Nanobody variants against a Rhodobacterales sterol carrier family protein

A methionine on a helix stands out at this site on the target, a sterol carrier family protein from Rhodobacterales. Its flexible, oily side chain belongs to a hydrophobic patch bordered by a short strand and a loop. The binder is a nanobody (VHH), a single antibody domain whose binding loops are called CDRs. All structures and outcomes here are computational predictions, and none has been tested in the laboratory.

Target sequence: MSDVMAEAEAALKAKLADADIGGTVKFDIEGEGAIMVDDGGVRQGDDAADVTLKADADTFREILDGSLNPTAAFMGGKLTVDGDMGLAMKLASELG

Starting nanobody: ELQLVESGGGLVQAGGSLTVSCAASGSNFTIIWMGWSRQAPGKERELVAEITSDGTINYADTVKGRFTISRDNAKNTLYLQMNSLKPEDTAMYYCAAMAKGSSAENWEAYWGQGTQVTVSG

A model of the two together, with the target as the first chain:
Amino acid sequence: MSDVMAEAEAALKAKLADADIGGTVKFDIEGEGAIMVDDGGVRQGDDAADVTLKADADTFREILDGSLNPTAAFMGGKLTVDGDMGLAMKLASELG
Amino acid sequence: ELQLVESGGGLVQAGGSLTVSCAASGSNFTIIWMGWSRQAPGKERELVAEITSDGTINYADTVKGRFTISRDNAKNTLYLQMNSLKPEDTAMYYCAAMAKGSSAENWEAYWGQGTQVTVSG
């Protein structure tokens, strides 16, 4: 499978190693697949979640490497949020 | 439909002060976040101040100590008090919100049309 999914999973594991996110977040990478994040860890999967974040691979890469602020991505239309926005905002603070 | 309308922009001398306002109008929306962004000609839009529904406030380093964001919940109005203004603060100032309509699937970004602030030295 693509380098994109493995790269995203590894980056999320590294960024969220000590985080207590308090819910289930789905990262829906357009055209690639989905990554699930909860207090049990990070895994590839496309399950029900408290919040779903959707963007293309380039956008997620920029967010995860720190070159794009997640709030800016959302306000600029590069990131779609469905569900618990409070959880999404808490996660964004952990990624920044 | 949620609408954001900025006002209060204008020409001000360096070292001066100005307050810009943003009136939010609409029904059946939940607003979780509001903020002020600015864009100078030829530059990228920059978030300068933000406030969440729980009252958490953050500022860009370039404006800390000079700008104050506040919200009047009764009037549903967002304010940005700008003190000690510098020519580099010259920009179009945009009100922004993250909100979800009661019937909407997704959270949406809302922007005003902006109010121009020009600081002359």
């Amino acid at each position: 499978m693509s380098d994109v999914m493995a790269e995203a999973e590894a980056a999320l594991k590294a960024k969220l190693a000590d985080a207590d996110i308090g819910g289930t977040v789905k990262f829906d990478i357009e055209g690639e697949g989905a990554i699930m994040v909860d207090d049990g860890g990070v895994r590839q999967g496309d399950d029900a979640a408290d919040v779903t974040l959707k963007a293309d691979a380039d956008t997620f890469r920029e967010i995860l490497d720190g070159s794009l602020n997640p709030t800016a991505a959302f306000m600029g239309g590069k990131l779609t949020v469905d569900g618990d926005m409070g959880l999404a905002m808490k996660l964004a603070s952990e990624l920044g | 439909e949620l609408q954001l309308v900025e006002s209060g922009g204008g020409l001000v001398q360096a070292g001066g002060s100005l307050t810009v306002s943003c009136a939010a109008s609409g029904s059946n929306f939940t607003i979780i976040w509001m903020g002020w962004s600015r864009q100078a000609p030829g530059k990228e839009r920059e978030l300068v101040a933000e406030i969440t529904s729980d009252g958490t406030i953050n500022y860009a380093d370039t404006v800390k100590g000079r700008f104050t964001i506040s919200r009047d919940n009764a009037k549903n109005t967002l304010y940005l008090q700008m003190n000690s203004l510098k020519p580099e603060d010259t920009a179009m100032y945009y009100c922004a919100a993250m909100a979800k309509g009661s019937s909407a699937e997704n959270w949406e970004a809302y922007w005003g049309q902006g109010t121009q602030v020009t600081v002359s030295g």

Numbering is sequential along each chain and follows no antibody scheme. That methionine is the target's Met75, and its helical neighbors are Thr71, Phe74, Met85 and Met89. From the nanobody's CDR1, Ile32 rests against Met85 and Met89, and Trp33 against Thr71, Met75 and Met89. Met98 and Ala109 of CDR3 also meet Met75, as does framework Trp111, which hydrogen-bonds to its backbone. CDR3 residues Asn106 and Trp107 lie along the target strand that runs from Thr80 to Asp82.

Each step mutates the baseline, meaning the best design so far, and is judged against it. The starting nanobody is the first baseline.

Step 1. What does Tyr110Arg do in CDR3?

Result: It is predicted to be very harmful and is dropped. Tyr110 only grazes the target's Met75, yet the arginine variant cannot be placed reliably on the target. So light a contact does not explain the loss; the aromatic ring may help support the nanobody's own loop.

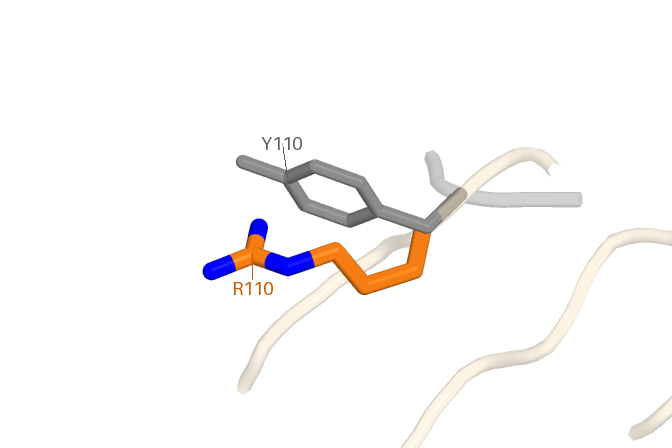
Tyr110Arg, with the old side chain gray and the new one orange; target residues, blue in the close-ups, are too distant to be drawn here. Only one of the repeated predictions is pictured each time, with dashes for its possible hydrogen bonds; the text counts only contacts that most of the models share.

Step 2. How does Trp33Leu/Glu108Phe, spanning CDR1 and CDR3, compare with the baseline?

Result: This is a far poorer predicted binder, and the baseline stands. Trp33 covers the target's Thr71, Met75 and Met89, whereas Glu108 just brushes Phe74. The variant has no dependable binding geometry. Leucine may be too small to replace the broad indole ring, though the added phenylalanine could also be responsible.

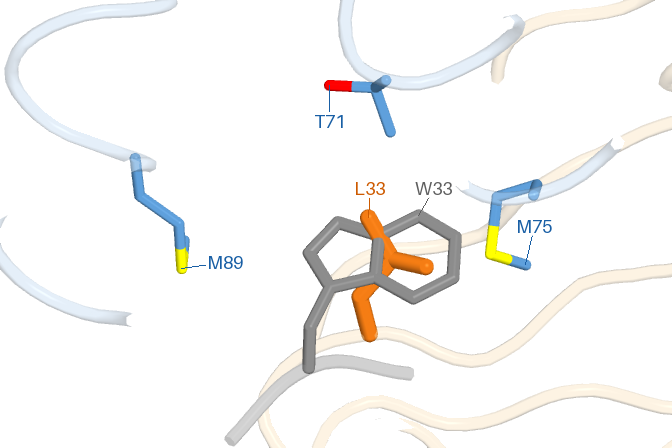
Trp33Leu beside target Thr71, Met75 and Met89.

Step 3. What follows when Glu105Tyr trades an acid for an aromatic ring in CDR3?

Result: The mutation is computed to be strongly unfavorable and is not kept. Glu105 makes only glancing contact with the target's Asp82, and with tyrosine the nanobody's placement becomes uncertain. The contacts offer no clear cause, although a bulky ring may fit poorly where the target strand turns into a loop.

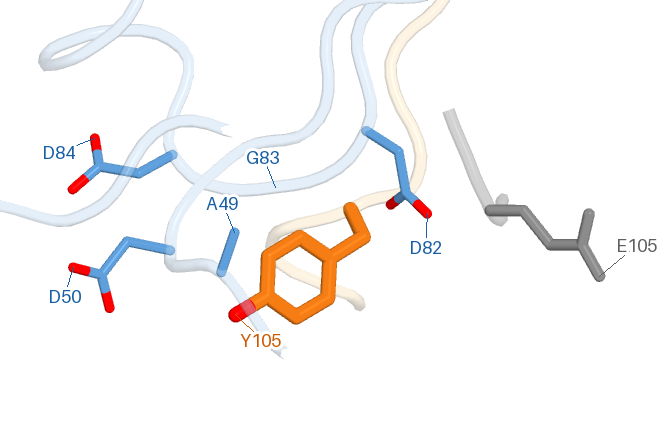
Glu105Tyr laid onto the baseline pose, near target Asp50, Asp82, Gly83 and Asp84.

Step 4. Where does the CDR3 pair Ala96Trp/Met98Leu rank?

Result: The variant is expected to be a much weaker binder, so neither mutation stays. Met98 nestles against the target's Thr71, Phe74 and Met75, while Ala96 scarcely reaches Met75. No convincing complex emerges afterward. Tryptophan might crowd the base of the loop, or branched leucine might fit less well than pliable methionine.

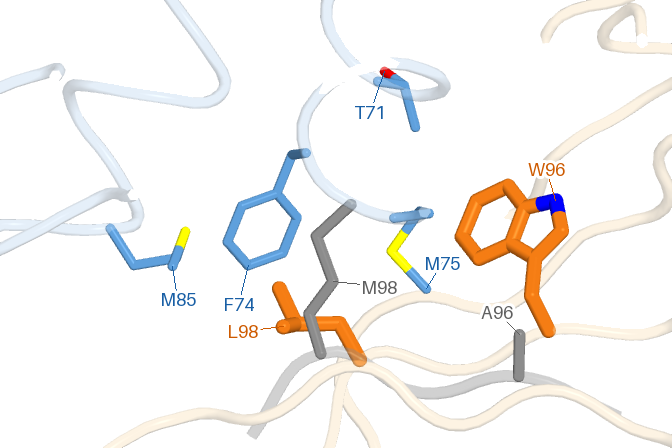
Ala96Trp/Met98Leu with target Thr71, Phe74, Met75 and Met85.

Step 5. What comes of Asn106Gln, which lengthens a CDR3 amide side chain?

Result: It is predicted to be harmless but brings no clear gain, so the baseline keeps asparagine. Asn106 lies against the target's Thr80, and glutamine reaches both Thr80 and Asp82. An added contact need not make a better design.

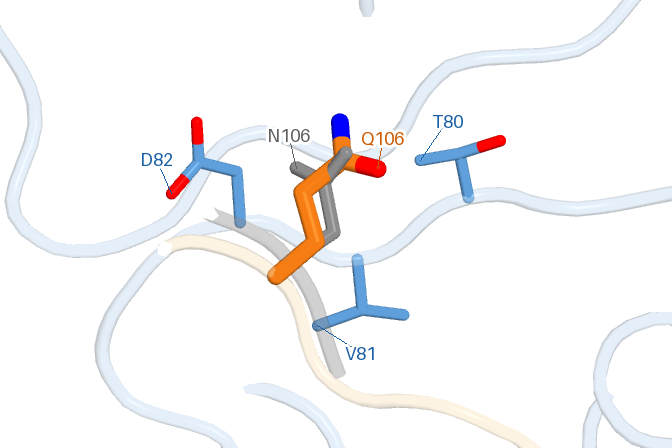
Asn106Gln alongside target Thr80, Val81 and Asp82.

Step 6. How does CDR3 respond to Asn106Asp/Ala109Val?

Result: The nanobody is predicted to bind more weakly, and the pair is set aside. Asn106 touches the target's Thr80 and Ala109 its Met75, but the variant's contacts cannot be assigned with confidence. A negative charge near the target's Asp82 could be costly, as could a branched valine beside Met75.

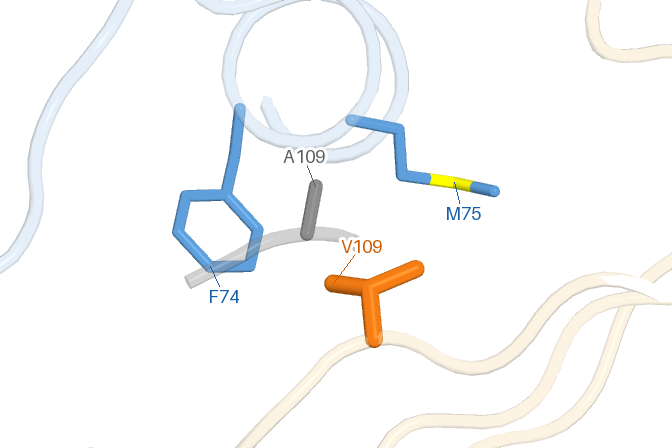
Ala109Val next to target Phe74 and Met75.

Step 7. What happens with Met98Val/Ala109Tyr, which shrinks one CDR3 side chain and enlarges another?

Result: The combination is computed to be highly unfavorable and is discarded. Both original residues meet the target's Met75, and Met98 also reaches Thr71 and Phe74. The variant finds no settled position. Valine may leave a gap while tyrosine overfills the space nearby, but their effects cannot be separated.

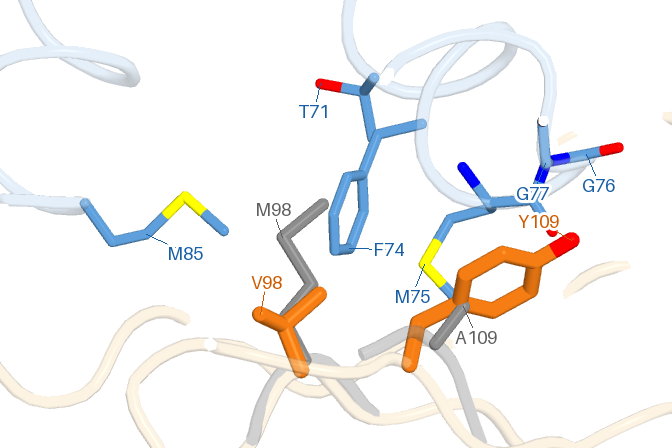
Met98Val/Ala109Tyr superimposed on the baseline pose, with target Thr71, Phe74, Met75 and Met85.

Step 8. How does Asn106Arg/Ala109Tyr fare in the same loop?

Result: It is a much poorer predicted binder, leaving the baseline unchanged. The contacts of Asn106 with the target's Thr80 and of Ala109 with Met75 give way to an uncertain arrangement. Both variants carrying Tyr109 fall far behind, which casts suspicion on that ring without isolating it.

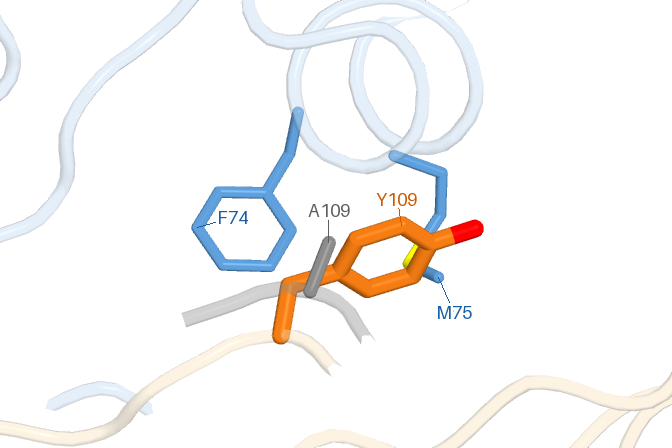
Ala109Tyr laid onto the baseline pose beside target Phe74 and Met75.

Step 9. What is the effect of Ala97Tyr/Trp107Leu, also in CDR3?

Result: The pair is predicted to be severely harmful and is not carried forward. Trp107 lies against the target's Phe74, Val81 and Met85, pairs its backbone with that of Val81, and hydrogen-bonds to the backbone of Gly83. Ala97 only skims Met75. The variant has no trustworthy placement. Leucine lacks both the breadth of the indole and its hydrogen-bond donor, a plausible cause, though Tyr97 may also disturb the loop.

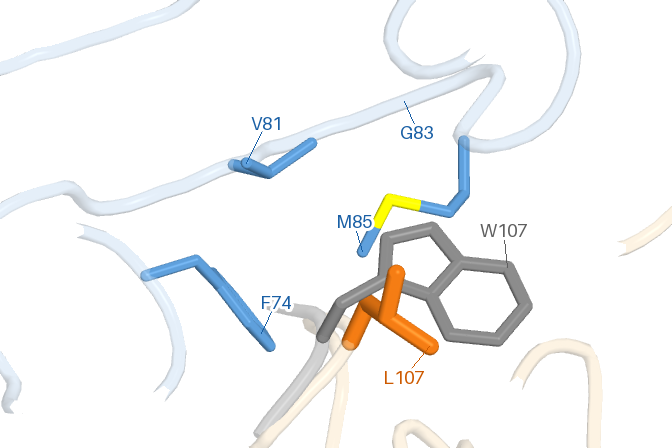
Trp107Leu overlaid on the baseline pose, among target Phe74, Val81, Gly83 and Met85.

Step 10. What if Asn106Tyr/Ala109Met enlarges two CDR3 side chains together?

Result: The variant is predicted to bind far more weakly, and the baseline holds. Asn106 and Ala109 sit against the target's Thr80 and Met75 respectively, while their replacements yield no reliable complex. One or both may be too large for the loop to lie against the site.

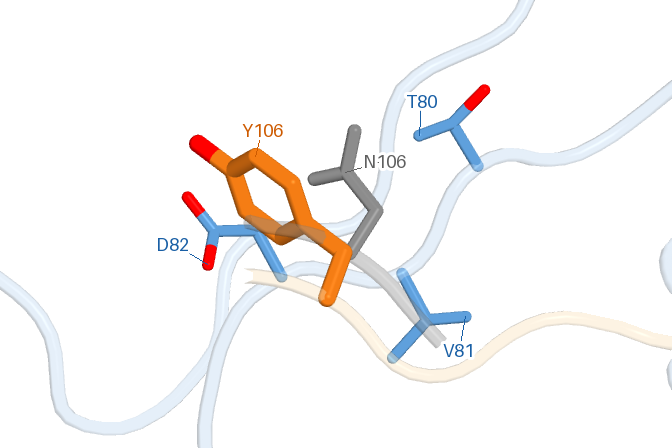
Asn106Tyr placed on the baseline pose, by target Thr80, Val81 and Asp82.

Step 11. Where does the CDR3 pair Ser102Thr/Ala109Pro leave the design?

Result: It is expected to be a much stronger binder and becomes the baseline. Ala109 meets only the target's Met75, whereas proline meets Phe74 as well. In this design the nanobody's Met98 also reaches Met85. Position 102 makes no consistent target contact as either serine or threonine. Proline is the likelier contributor, since its compact ring adds nonpolar surface and restricts the backbone, but the mutations are not tested separately.

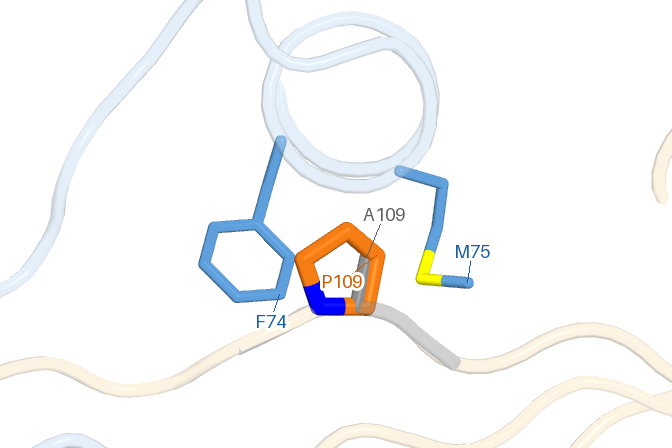
Ala109Pro with target Phe74 and Met75.

Step 12. How does Met98Val/Trp107Glu in CDR3 compare with this baseline?

Result: It is computed to be very unfavorable and is rejected. Met98 and Trp107 both contact the target's Phe74 and Met85, and without them the binding geometry is unresolved. Valine shortens the reach into the patch, and glutamate would bring a charge to a nonpolar surface. Either could account for the decline.

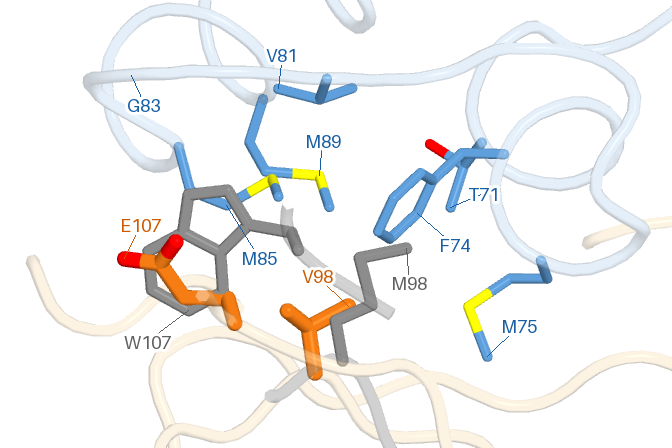
Met98Val/Trp107Glu amid target Thr71, Phe74, Met75, Val81 and Met85.

Step 13. What does Gly101Tyr/Trp107Glu do to CDR3?

Result: This pair is predicted to be very harmful, and neither mutation is retained. Gly101 has no lasting contact with the target, while Trp107 links its helices, strand and loop. The variant cannot be positioned with confidence. Losing tryptophan is the more direct explanation, although replacing a flexible glycine could also distort CDR3.

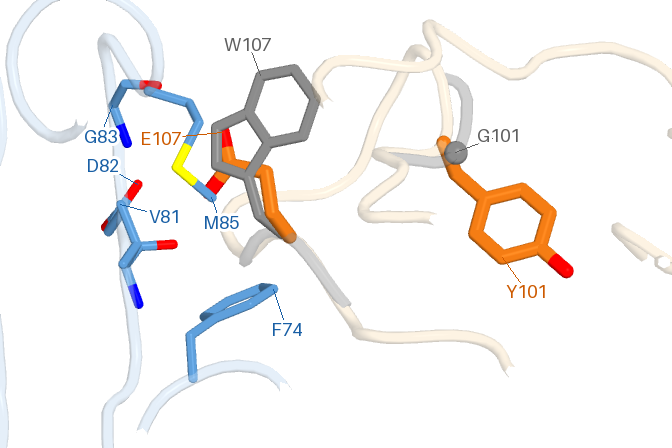
Gly101Tyr/Trp107Glu laid onto the baseline pose, with target Phe74, Val81, Asp82, Gly83 and Met85.

Step 14. What follows from Trp107Tyr/Pro109Ala, an aromatic swap combined with a return to alanine?

Result: The variant is a far poorer predicted binder, so Trp107 and Pro109 remain. Tyrosine still touches the target's Met85 but loses Phe74 and Val81, along with the hydrogen bonds to Val81 and Gly83. Alanine keeps Met75 and gives up Phe74. Both positions thus withdraw from Phe74, and both may share in the loss.

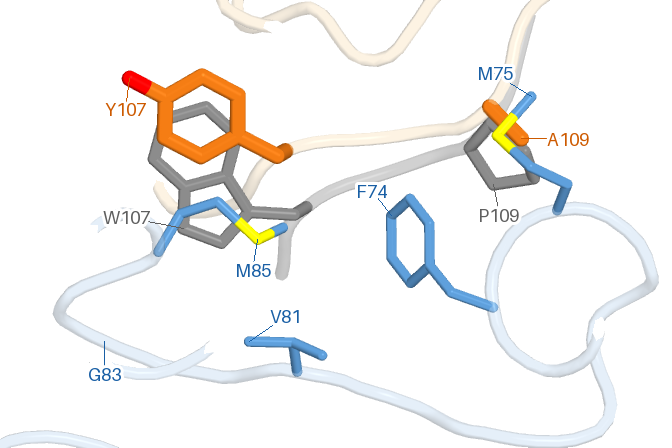
Trp107Tyr/Pro109Ala near target Phe74, Met75, Val81, Gly83 and Met85.

Step 15. How does Glu105Val/Asn106Ile fare, with its adjacent nonpolar side chains in CDR3?

Result: The nanobody is predicted to bind more tightly, and both mutations enter the baseline. Where Glu105 merely brushes the target's Asp82, Val105 forms a backbone-to-backbone hydrogen bond with Gly83. Position 106 shifts its contact from Thr80 to Asp82. Valine and isoleucine branch at the beta carbon and favor an extended backbone, which may suit pairing along the target strand. Removing a negative charge near Asp82 could help too.

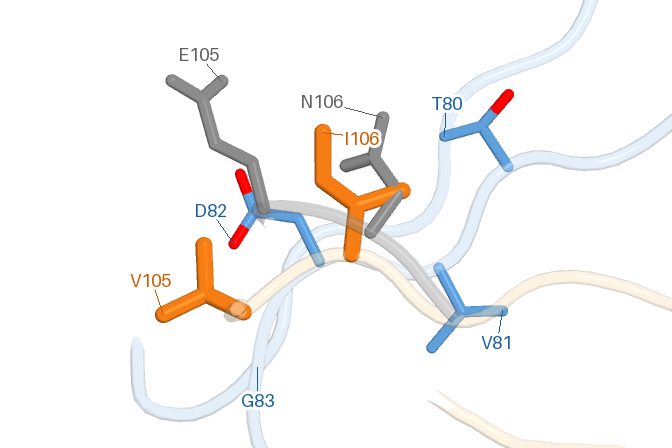
Glu105Val/Asn106Ile along target Thr80, Val81, Asp82 and Gly83.

Step 16. What happens when Val105Thr exchanges a methyl group for a hydroxyl?

Result: The mutation is predicted to be helpful and joins the baseline. Threonine keeps valine's backbone hydrogen bond with the target's Gly83 and adds a hydrogen bond to Asp82. Because this is the only mutation and the side chains are similar in shape, the gain probably comes from giving that carboxylate a hydroxyl partner.

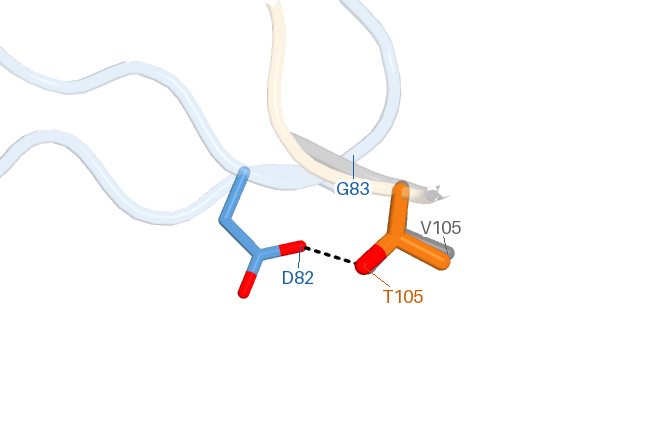
Val105Thr beside target Asp82 and Gly83.

Step 17. What does Trp33Ile/Met98Val do by placing beta-branched residues in CDR1 and CDR3?

Result: The design is expected to be a much weaker binder and is passed over. Ile33 retains the target's Met89 but loses Thr71 and Met75. Val98 retains Phe74 but loses Thr71, Met75 and Met85. Both replacements are hydrophobic, which suggests that this patch needs reach as well as nonpolar character.

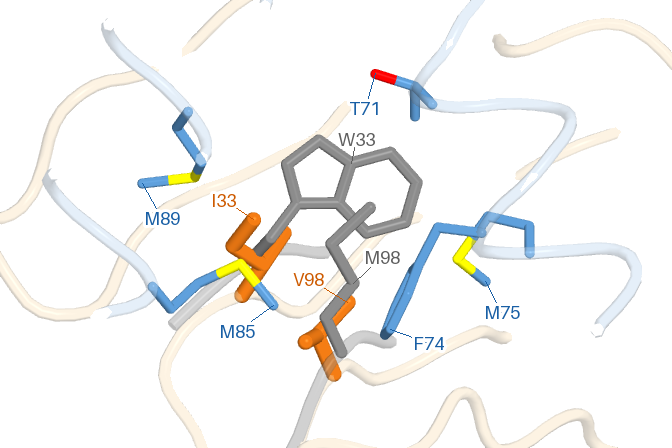
Trp33Ile/Met98Val facing target Thr71, Phe74, Met75, Met85 and Met89.

Step 18. Where does Trp33Tyr/Trp107Ser, again spanning CDR1 and CDR3, rank?

Result: Together the mutations are computed to be strongly unfavorable, and the baseline is kept. Trp33 covers the target's Thr71, Met75 and Met89, and Trp107 covers Phe74, Val81 and Met85. The variant has no well-defined placement. Serine removes far more surface than tyrosine does, so whether Tyr33 alone would be tolerated remains open.

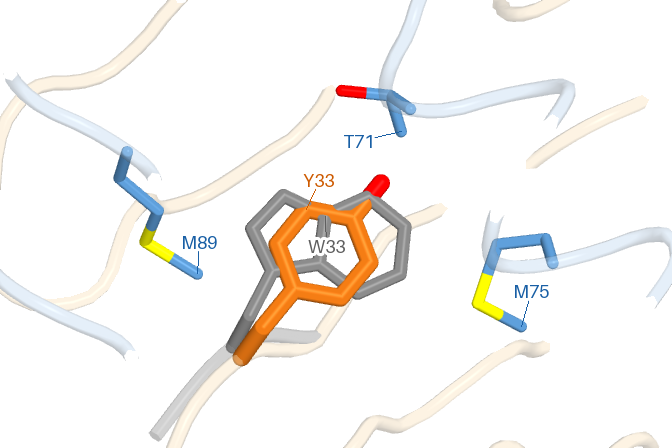
Trp33Tyr superimposed on the baseline pose, with target Thr71, Met75 and Met89.

Step 19. How does Trp33Ala/Met98Val compare with the baseline?

Result: It is predicted to bind far more weakly and is not adopted. Ala33 holds none of tryptophan's contacts with the target's Thr71, Met75 and Met89, and Val98 again keeps only Phe74. The likely cost is poorer coverage of the helical patch, though each mutation's share is unknown.

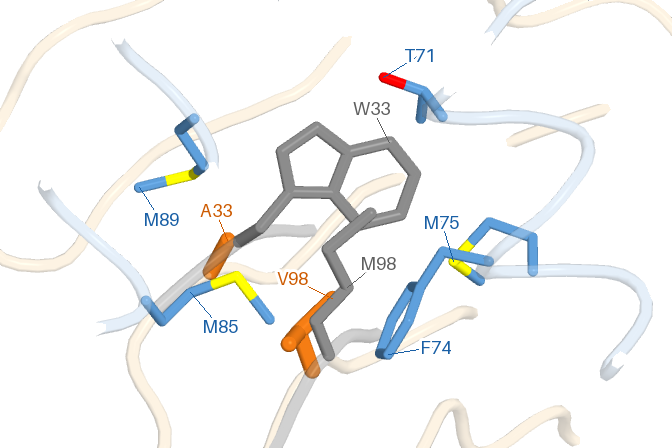
Trp33Ala/Met98Val opposite target Thr71, Phe74, Met75, Met85 and Met89.

The best design overall is the baseline from step 16, which differs from the start by Ser102Thr/Glu105Thr/Asn106Ile/Ala109Pro. It is a far better predicted binder than the starting nanobody, and its interface is modelled with confidence.

Final nanobody: ELQLVESGGGLVQAGGSLTVSCAASGSNFTIIWMGWSRQAPGKERELVAEITSDGTINYADTVKGRFTISRDNAKNTLYLQMNSLKPEDTAMYYCAAMAKGTSATIWEPYWGQGTQVTVSG

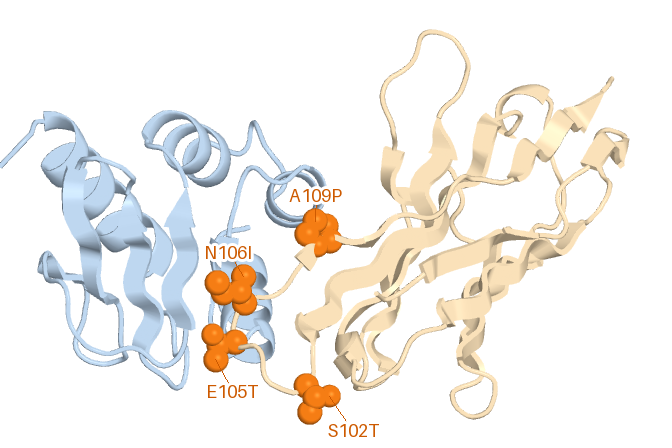
The whole final complex, with the target pale blue, the nanobody pale orange and the side chains that differ from the start as orange spheres.

The predictions favor a binder that covers the target's helical patch with broad or long hydrophobic side chains. The nanobody's Trp33 and Met98 do this around Thr71 and Met75, supported by Ile32 and Trp111, which are never varied here. Trp107 joins nonpolar contact at Phe74 and Met85 to hydrogen bonds with the target backbone at Val81 and Gly83. Every variant that replaces Trp33, Met98 or Trp107 ranks far lower, although each carries two mutations.

Around that core, the predictions favor compact CDR3 residues. The clearest case is threonine at 105, which bonds to both Asp82 and Gly83 of the target. Isoleucine at 106 against Asp82 and proline at 109 against Phe74 and Met75 are also favored, each as half of a pair. The predictions argue against shrinking the core side chains, putting glutamate at 107 or tyrosine at 105, and replacing Tyr110 with arginine. Less certainly, they also disfavor an acid at 106 and bulky residues at 96, 97 or 109.